# Substitutions in a nanobody directed at a streptococcal bacteriocin immunity protein

The binder covers a mostly helical surface of a bacteriocin immunity protein from Streptococcus, where charged and polar side chains lie beside a leucine-bearing loop. It is a nanobody (VHH), modelled with all three complementarity-determining regions (CDRs) and part of its framework against this surface. All structures and outcomes here are computational predictions, and none has been tested by experiment.

Target sequence: MEKEQQRLYDVIKQAYDYPENRANSHLARLLLSASNQLIKNSNPLTIAEQLNQALDDYLQANDLLLPKSLCGFKQSLDAYLLEKG

Starting binder: QLQLVESGGGLVQPGGSLRLSCEASGFTIAVNNMYWYRQAPGKQRELVAFIRYNGKAYYADSVKGRFTISRDNAKNTVYLQMNSLRPEDTAIYYCVTPAPLGGDGGPYWGKGTPVTVSS

The predicted pose of the binder on its target:
């Protein structure tokens, strides 16, 4: 796996390692789909943008509140987008 | 310290215009979605507009066509241009960002800037 793909994969894996995130079937499917796309060499910036959109949708639906299990994920994803955007 | 500071509010007649600014410090807005909320006396806060990190903007139906949200990442500032103002736009306007990079994962709210639309 290329360095860019590995970086984003690690961000996704860290989110998936939270039991609360795995227990949420929608979130678990989102995270697994993103990691599968990385394994198939999809563009990692496109995947990061899709994940950012999914988080934005979640935040709007939840009064801009983010559970602890997603805080690190959001921050790591933002750092990734800042470096590559 | 992560901060959002709103400015540009004031008293304006119906049909007038105001431009609100929200300057961020302690974090960059470049990868953050930025929101404007407002709260009128005796009412709950309501979403006015938001702008995504990539510049795409969304508006509440009540302000669509009259308000324009924009961002200037170089100045770390978000703007709300409010045209054709109506008395029902009277509120305290708040700038908000959820879980900014470098924060603790919670949303950060500015202190608000008051807007009064009255004849």
């Amino acid at each position: 796996m290329e360095k860019e793909q590995q970086r984003l994969y690690d961000v996704i894996k860290q989110a998936y390692d939270y039991p609360e995130n795995r227990a949420n079937s929608h979130l678990a499917r989102l995270l697994l789909s993103a990691s599968n796309q990385l394994i198939k060499n999809s563009n990692p910036l496109t995947i990061a943008e899709q994940l950012n959109q999914a988080l934005d949708d979640y935040l709007q639906a939840n009064d801009l509140l983010l559970p602890k299990s997603l805080c690190g994920f959001k921050q790591s994803l933002d750092a990734y987008l800042l470096e590559k955007g | 310290q992560l901060q959002l500071v709103e400015s540009g509010g004031g008293l304006v007649q119906p049909g007038g215009s105001l431009r609100l600014s929200c300057e961020a410090s302690g974090f960059t807005i470049a990868v953050n979605n930025m929101y404007w909320y407002r709260q009128a006396p005796g009412k709950q806060r309501e979403l006015v507009a938001f702008i995504r990190y990539n510049g795409k903007a969304y508006y509440a139906d009540s302000v669509k066509g009259r308000f324009t949200i924009s961002r200037d990442n170089a100045k770390n500032t978000v703007y709300l241009q409010m045209n054709s103002l109506r008395p029902e736009d009277t509120a305290i306007y708040y700038c908000v960002t959820p879980a900014p990079l470098g924060g603790d994962g919670g949303p950060y709210w500015g202190k608000g800037t008051p807007v009064t639309v009255s004849s």

Numbering is sequential along each chain and follows no antibody scheme. Residues belong to the binder unless marked as the target's. Each variant is made from, and compared with, the best design so far, called the reference.

1. R52->Q in CDR2 with L101->D in CDR3 ranks lower than the starting design. In that design, R52 hydrogen-bonds to target Q53, and L101 rests against target Q75 and A79. The variant cannot be placed reliably on the target. Either shortening the arginine or replacing the leucine with a charged residue could be responsible.

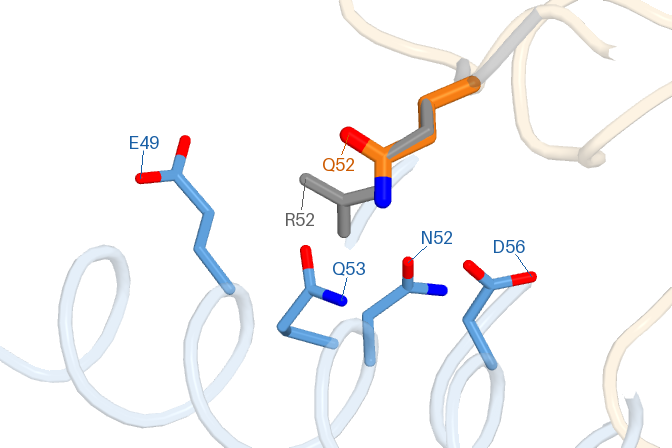
R52->Q is overlaid on the reference pose near target E49, N52, Q53 and D56, with the old side chain gray, the new one orange and target residues blue. Throughout, dashed lines are the polar contacts of just the one model drawn; the text goes by what most predictions agree on, which may be fewer bonds.

2. G103->Y in CDR3 is predicted to be harmful. The backbone of G103 hydrogen-bonds to target Q75, and with tyrosine the binding arrangement becomes uncertain. A large ring may be hard to accommodate while this part of the loop lies against the target.

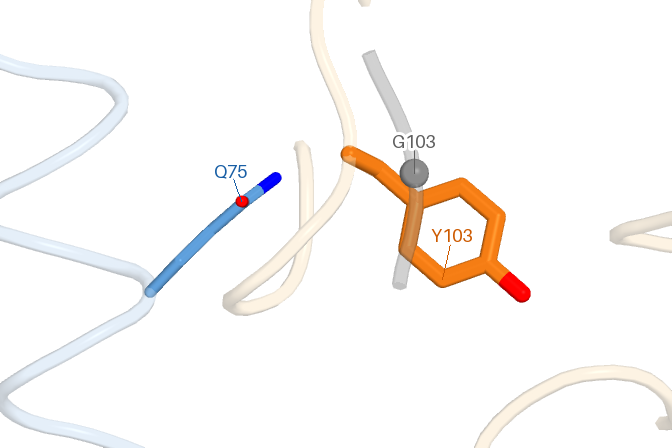
G103->Y is superimposed on the reference pose beside target Q75.

3. R52->L ranks worse. Leucine cannot make the side-chain hydrogen bond to target Q53, and no dependable model of the complex emerges. This single substitution suggests that the polar patch suits a long hydrogen-bond donor.

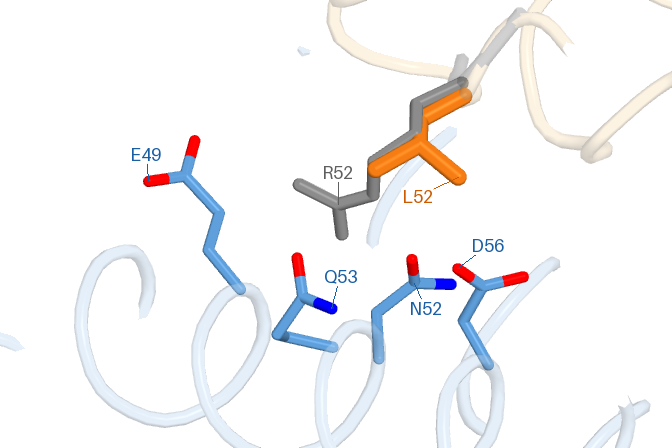
R52->L is laid onto the reference pose among target E49, N52, Q53 and D56.

4. A30->T in CDR1 with Y53->P in CDR2 ranks far higher and becomes the reference. A30 only grazed target L82, and T30 has no persistent contact. Y53 lay against target N52, whereas P53 meets target D78 as the binder shifts. F50 gains contact with target D56, and R52 with target N52, although R52 also nears the like-charged target K74. Contacts of V31, A99 and L101 with target L82, K74 and A79, respectively, are lost. The compact, rigid proline may let CDR2 seat better, but its effect is not separated from that of threonine.

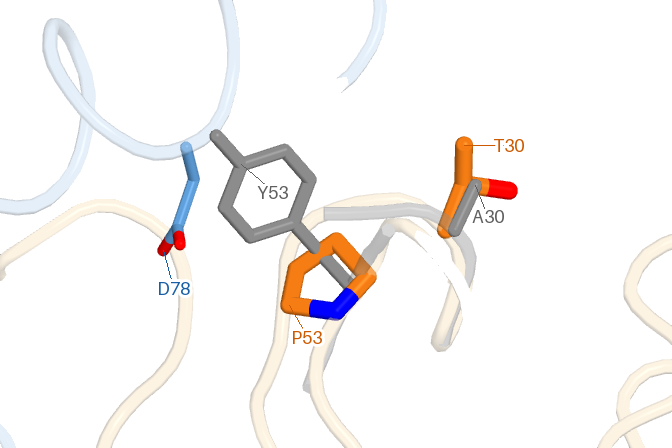
Y53->P and A30->T are shown with target D78, the old binder laid onto the new pose.

5. Y35->W in CDR1 is predicted to be severely damaging. Y35 sits against L64 in the target's loop, and the variant has no reliable placement. The larger indole may not fit the space that tyrosine occupies.

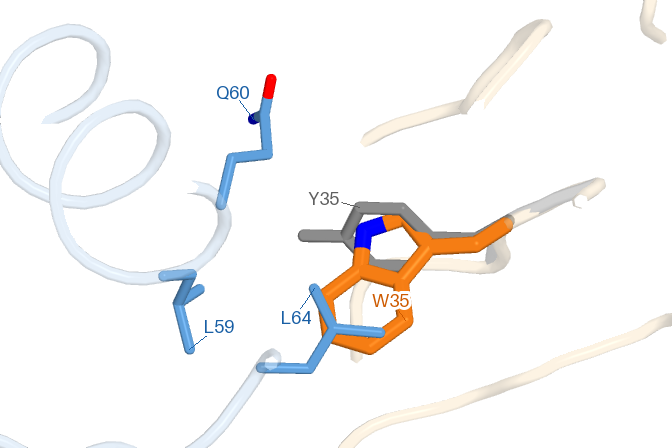
Y35->W is overlaid on the reference pose near target L59, Q60 and L64.

6. R52->N with K56->R, both in CDR2, ranks far lower. In the reference, R52 forms salt bridges with target E49 and D56, and K56 also pairs with target E49. The variant's contacts are uncertain. Asparagine lacks the charge and reach of R52, which is a plausible cause, although the more conservative change at 56 may contribute.

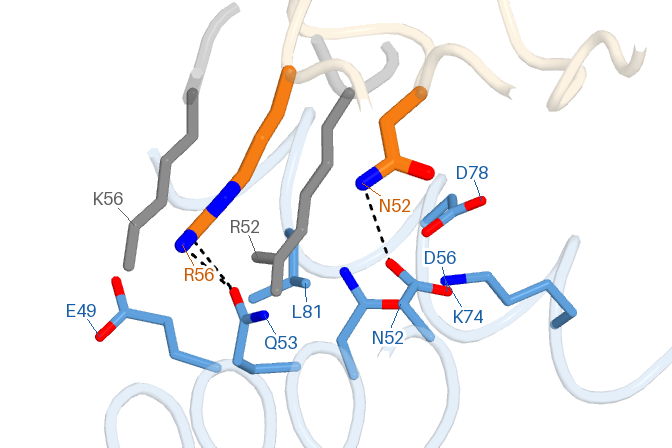
R52->N and K56->R appear with target residues including E49, N52, Q53 and D56.

7. With V96->Y in CDR3, the design ranks much worse. V96 joins Y35 and the framework residue Y37 around target L64. The variant yields no trustworthy complex, possibly because an aromatic ring crowds this hydrophobic cluster.

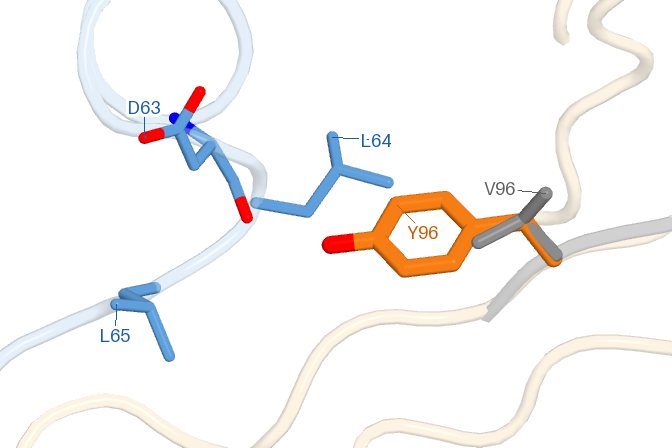
V96->Y is set on the reference pose beside target D63, L64 and L65.

8. P53->F is predicted to be very harmful. Proline's contact with target D78 disappears, and phenylalanine finds no lasting partner. The binder moves, separating R52 from target E49 and N52, and N54 from target L82. Position 53 thus appears to influence how its neighbours meet the target.

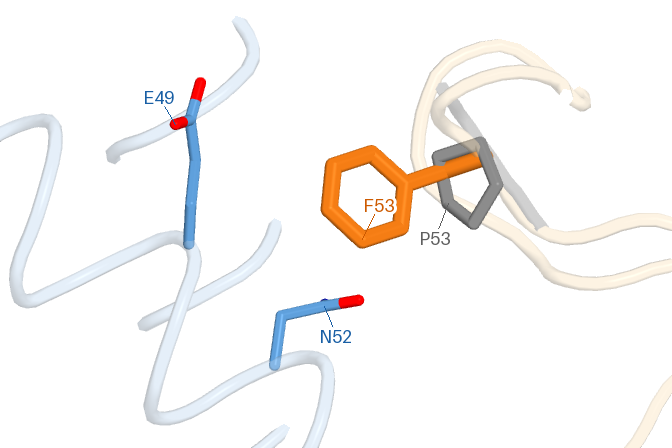
P53->F is shown with target E49 and N52, the old binder laid onto the new pose.

9. K56->N combined with V96->L ranks far lower. The first substitution removes the charge that pairs with target E49, and the second enlarges a side chain touching target L64. The variant's placement is unresolved, and either change could account for the result.

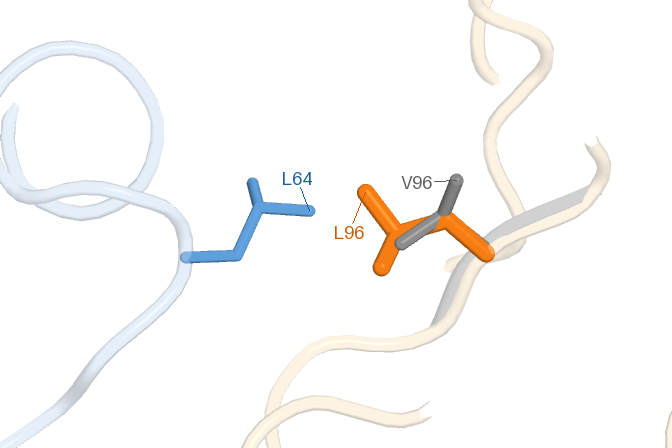
V96->L is superimposed on the reference pose next to target L64.

10. The CDR2 pair P53->Y and Y58->R is predicted to be highly damaging. P53 contacts target D78, while Y58 hydrogen-bonds to target E49 and Q53. No reliable new contacts can be assigned. The result agrees with the cost of an aromatic residue at 53 in variant 8, though losing Y58 may also matter.

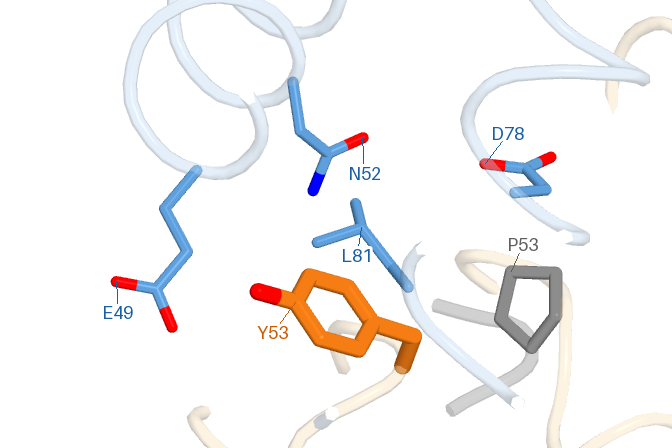
P53->Y appears with target E49, N52, D78 and L81.

11. G103->Y, now on the background of variant 4, is predicted to be advantageous and is carried forward. Neither glycine nor tyrosine holds a consistent target contact here, but nearby L101 gains one with target C71. The benefit may be indirect, through the shape of CDR3, and the contacts do not fully explain it. Unlike in variant 2, the glycine being replaced has no stable hydrogen bond to target Q75, which may account for the opposite outcome.

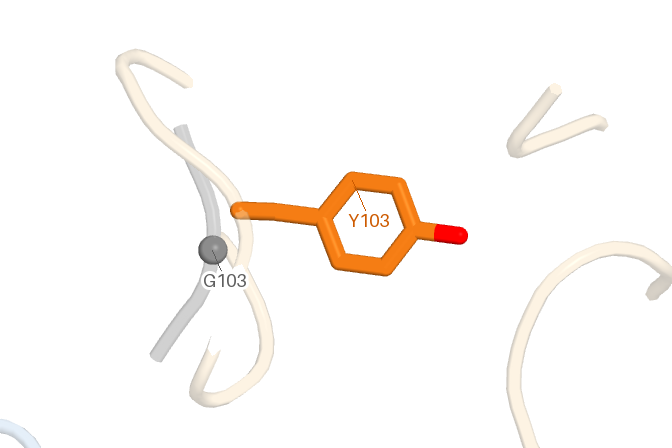
G103->Y is shown with no target residue close enough to be drawn.

12. Y35->W with F50->K in CDR2 ranks far worse than the new reference. Y35 touches target L64, and F50 lies against target D56. Lysine could in principle pair with that aspartate, but the variant has no credible docked arrangement. Because Y35->W alone was already very damaging, the lysine's effect is unknown.

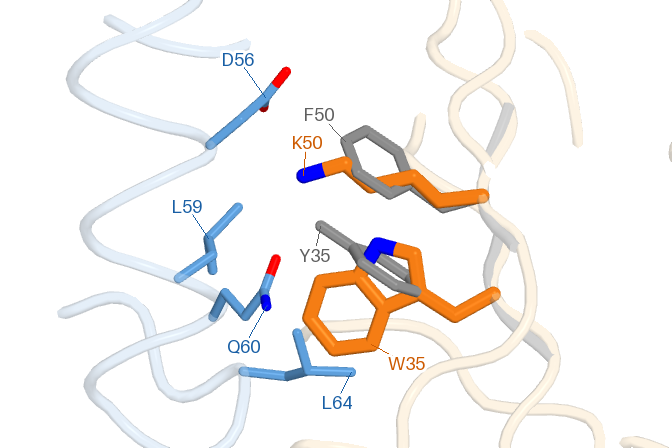
Y35->W and F50->K are overlaid on the reference pose with target D56, L59, Q60 and L64.

13. P53->E with Y58->R ranks much lower. The substitutions replace the proline beside target D78 and the tyrosine hydrogen-bonded to target Q53, leaving the complex poorly defined. Repulsion between glutamate and target D78 is plausible, but Y58->R, shared with variant 10, could also be responsible.

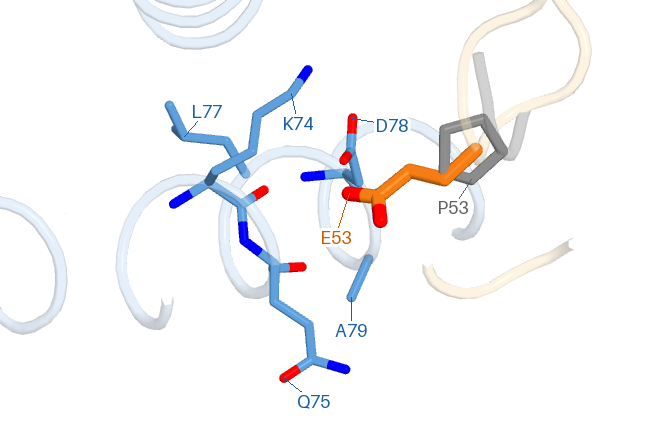
P53->E is laid onto the reference pose near target K74, Q75 and D78.

14. V31->Y in CDR1 with P98->M in CDR3 is predicted to be strongly damaging. V31 lightly brushes target Q75 and D78, and P98 rests on target L59. The variant cannot be positioned with confidence. Added bulk at either site, or loss of proline's restraint on the loop, may be the cause.

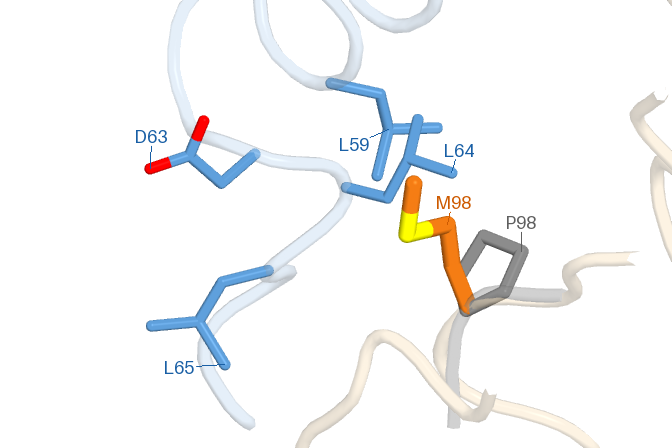
P98->M is set on the reference pose with target L59, D63, L64 and L65.

15. K56->E ranks far lower. The salt bridge to target E49 gives way to two negative charges close together. R52 also loses contact with target N52, and N54 with target L82. Charge reversal probably unsettles CDR2, outweighing any relief from R52 no longer lying near target K74.

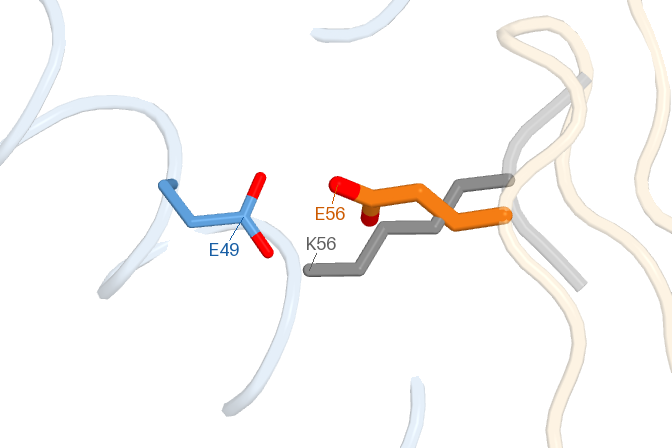
K56->E is shown beside target E49.

16. Y35->H is predicted to be very harmful. Tyrosine contacts target L64, whereas the smaller, more polar histidine leaves the binder without a well-defined position. Together with variant 5, this suggests that aromatic character alone is insufficient and that tyrosine's size and chemistry matter.

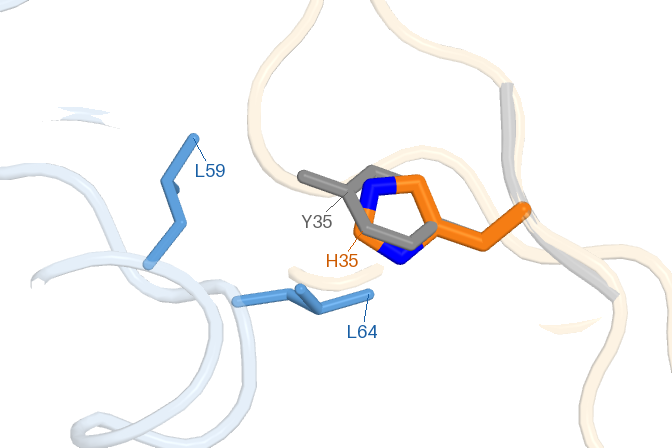
Y35->H is overlaid on the reference pose near target L59 and L64.

The best design overall is variant 11, which carries A30->T, Y53->P and G103->Y. It ranks far higher than the start, and its interface is predicted with confidence.

Final binder: QLQLVESGGGLVQPGGSLRLSCEASGFTITVNNMYWYRQAPGKQRELVAFIRPNGKAYYADSVKGRFTISRDNAKNTVYLQMNSLRPEDTAIYYCVTPAPLGYDGGPYWGKGTPVTVSS

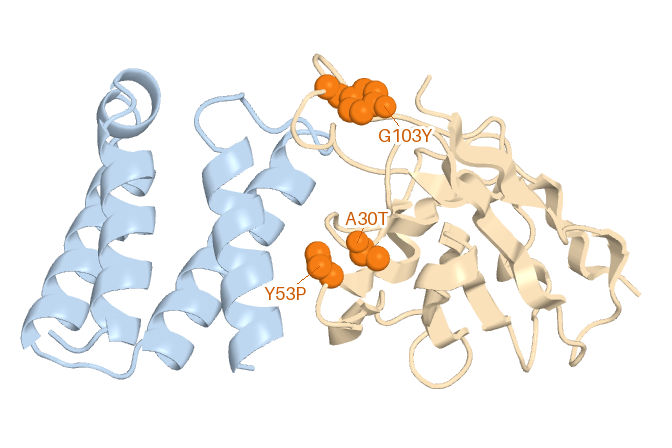
The whole final complex is shown with the target pale blue, the binder pale orange and side chains that differ from the start as orange spheres.

The predictions favor a binder that brings positive charge to the target's acidic helical residues and close hydrophobic packing to its loop. In CDR2, this means arginine at 52, reaching target E49 and D56, and lysine at 56, pairing with target E49. N33 and Y58 add hydrogen bonds to target D56 and Q53, respectively, and F50 lies against target D56. Around target L64, the favored arrangement is tyrosine at 35 and a small hydrophobic residue, valine, at 96, accompanied by Y37 and P107. Elsewhere, P98 meets target L59, L101 meets target C71 and Q75, and D104 pairs with target K68, although no variant isolates these contributions.

Proline is favored at 53, beside target D78, and tyrosine at 103 is predicted to help with T30 and P53 present but not in the starting design. The changes to avoid are removing the charge at 52, reversing it at 56, placing an aromatic ring at 53 or 96, and exchanging Y35 for tryptophan or histidine.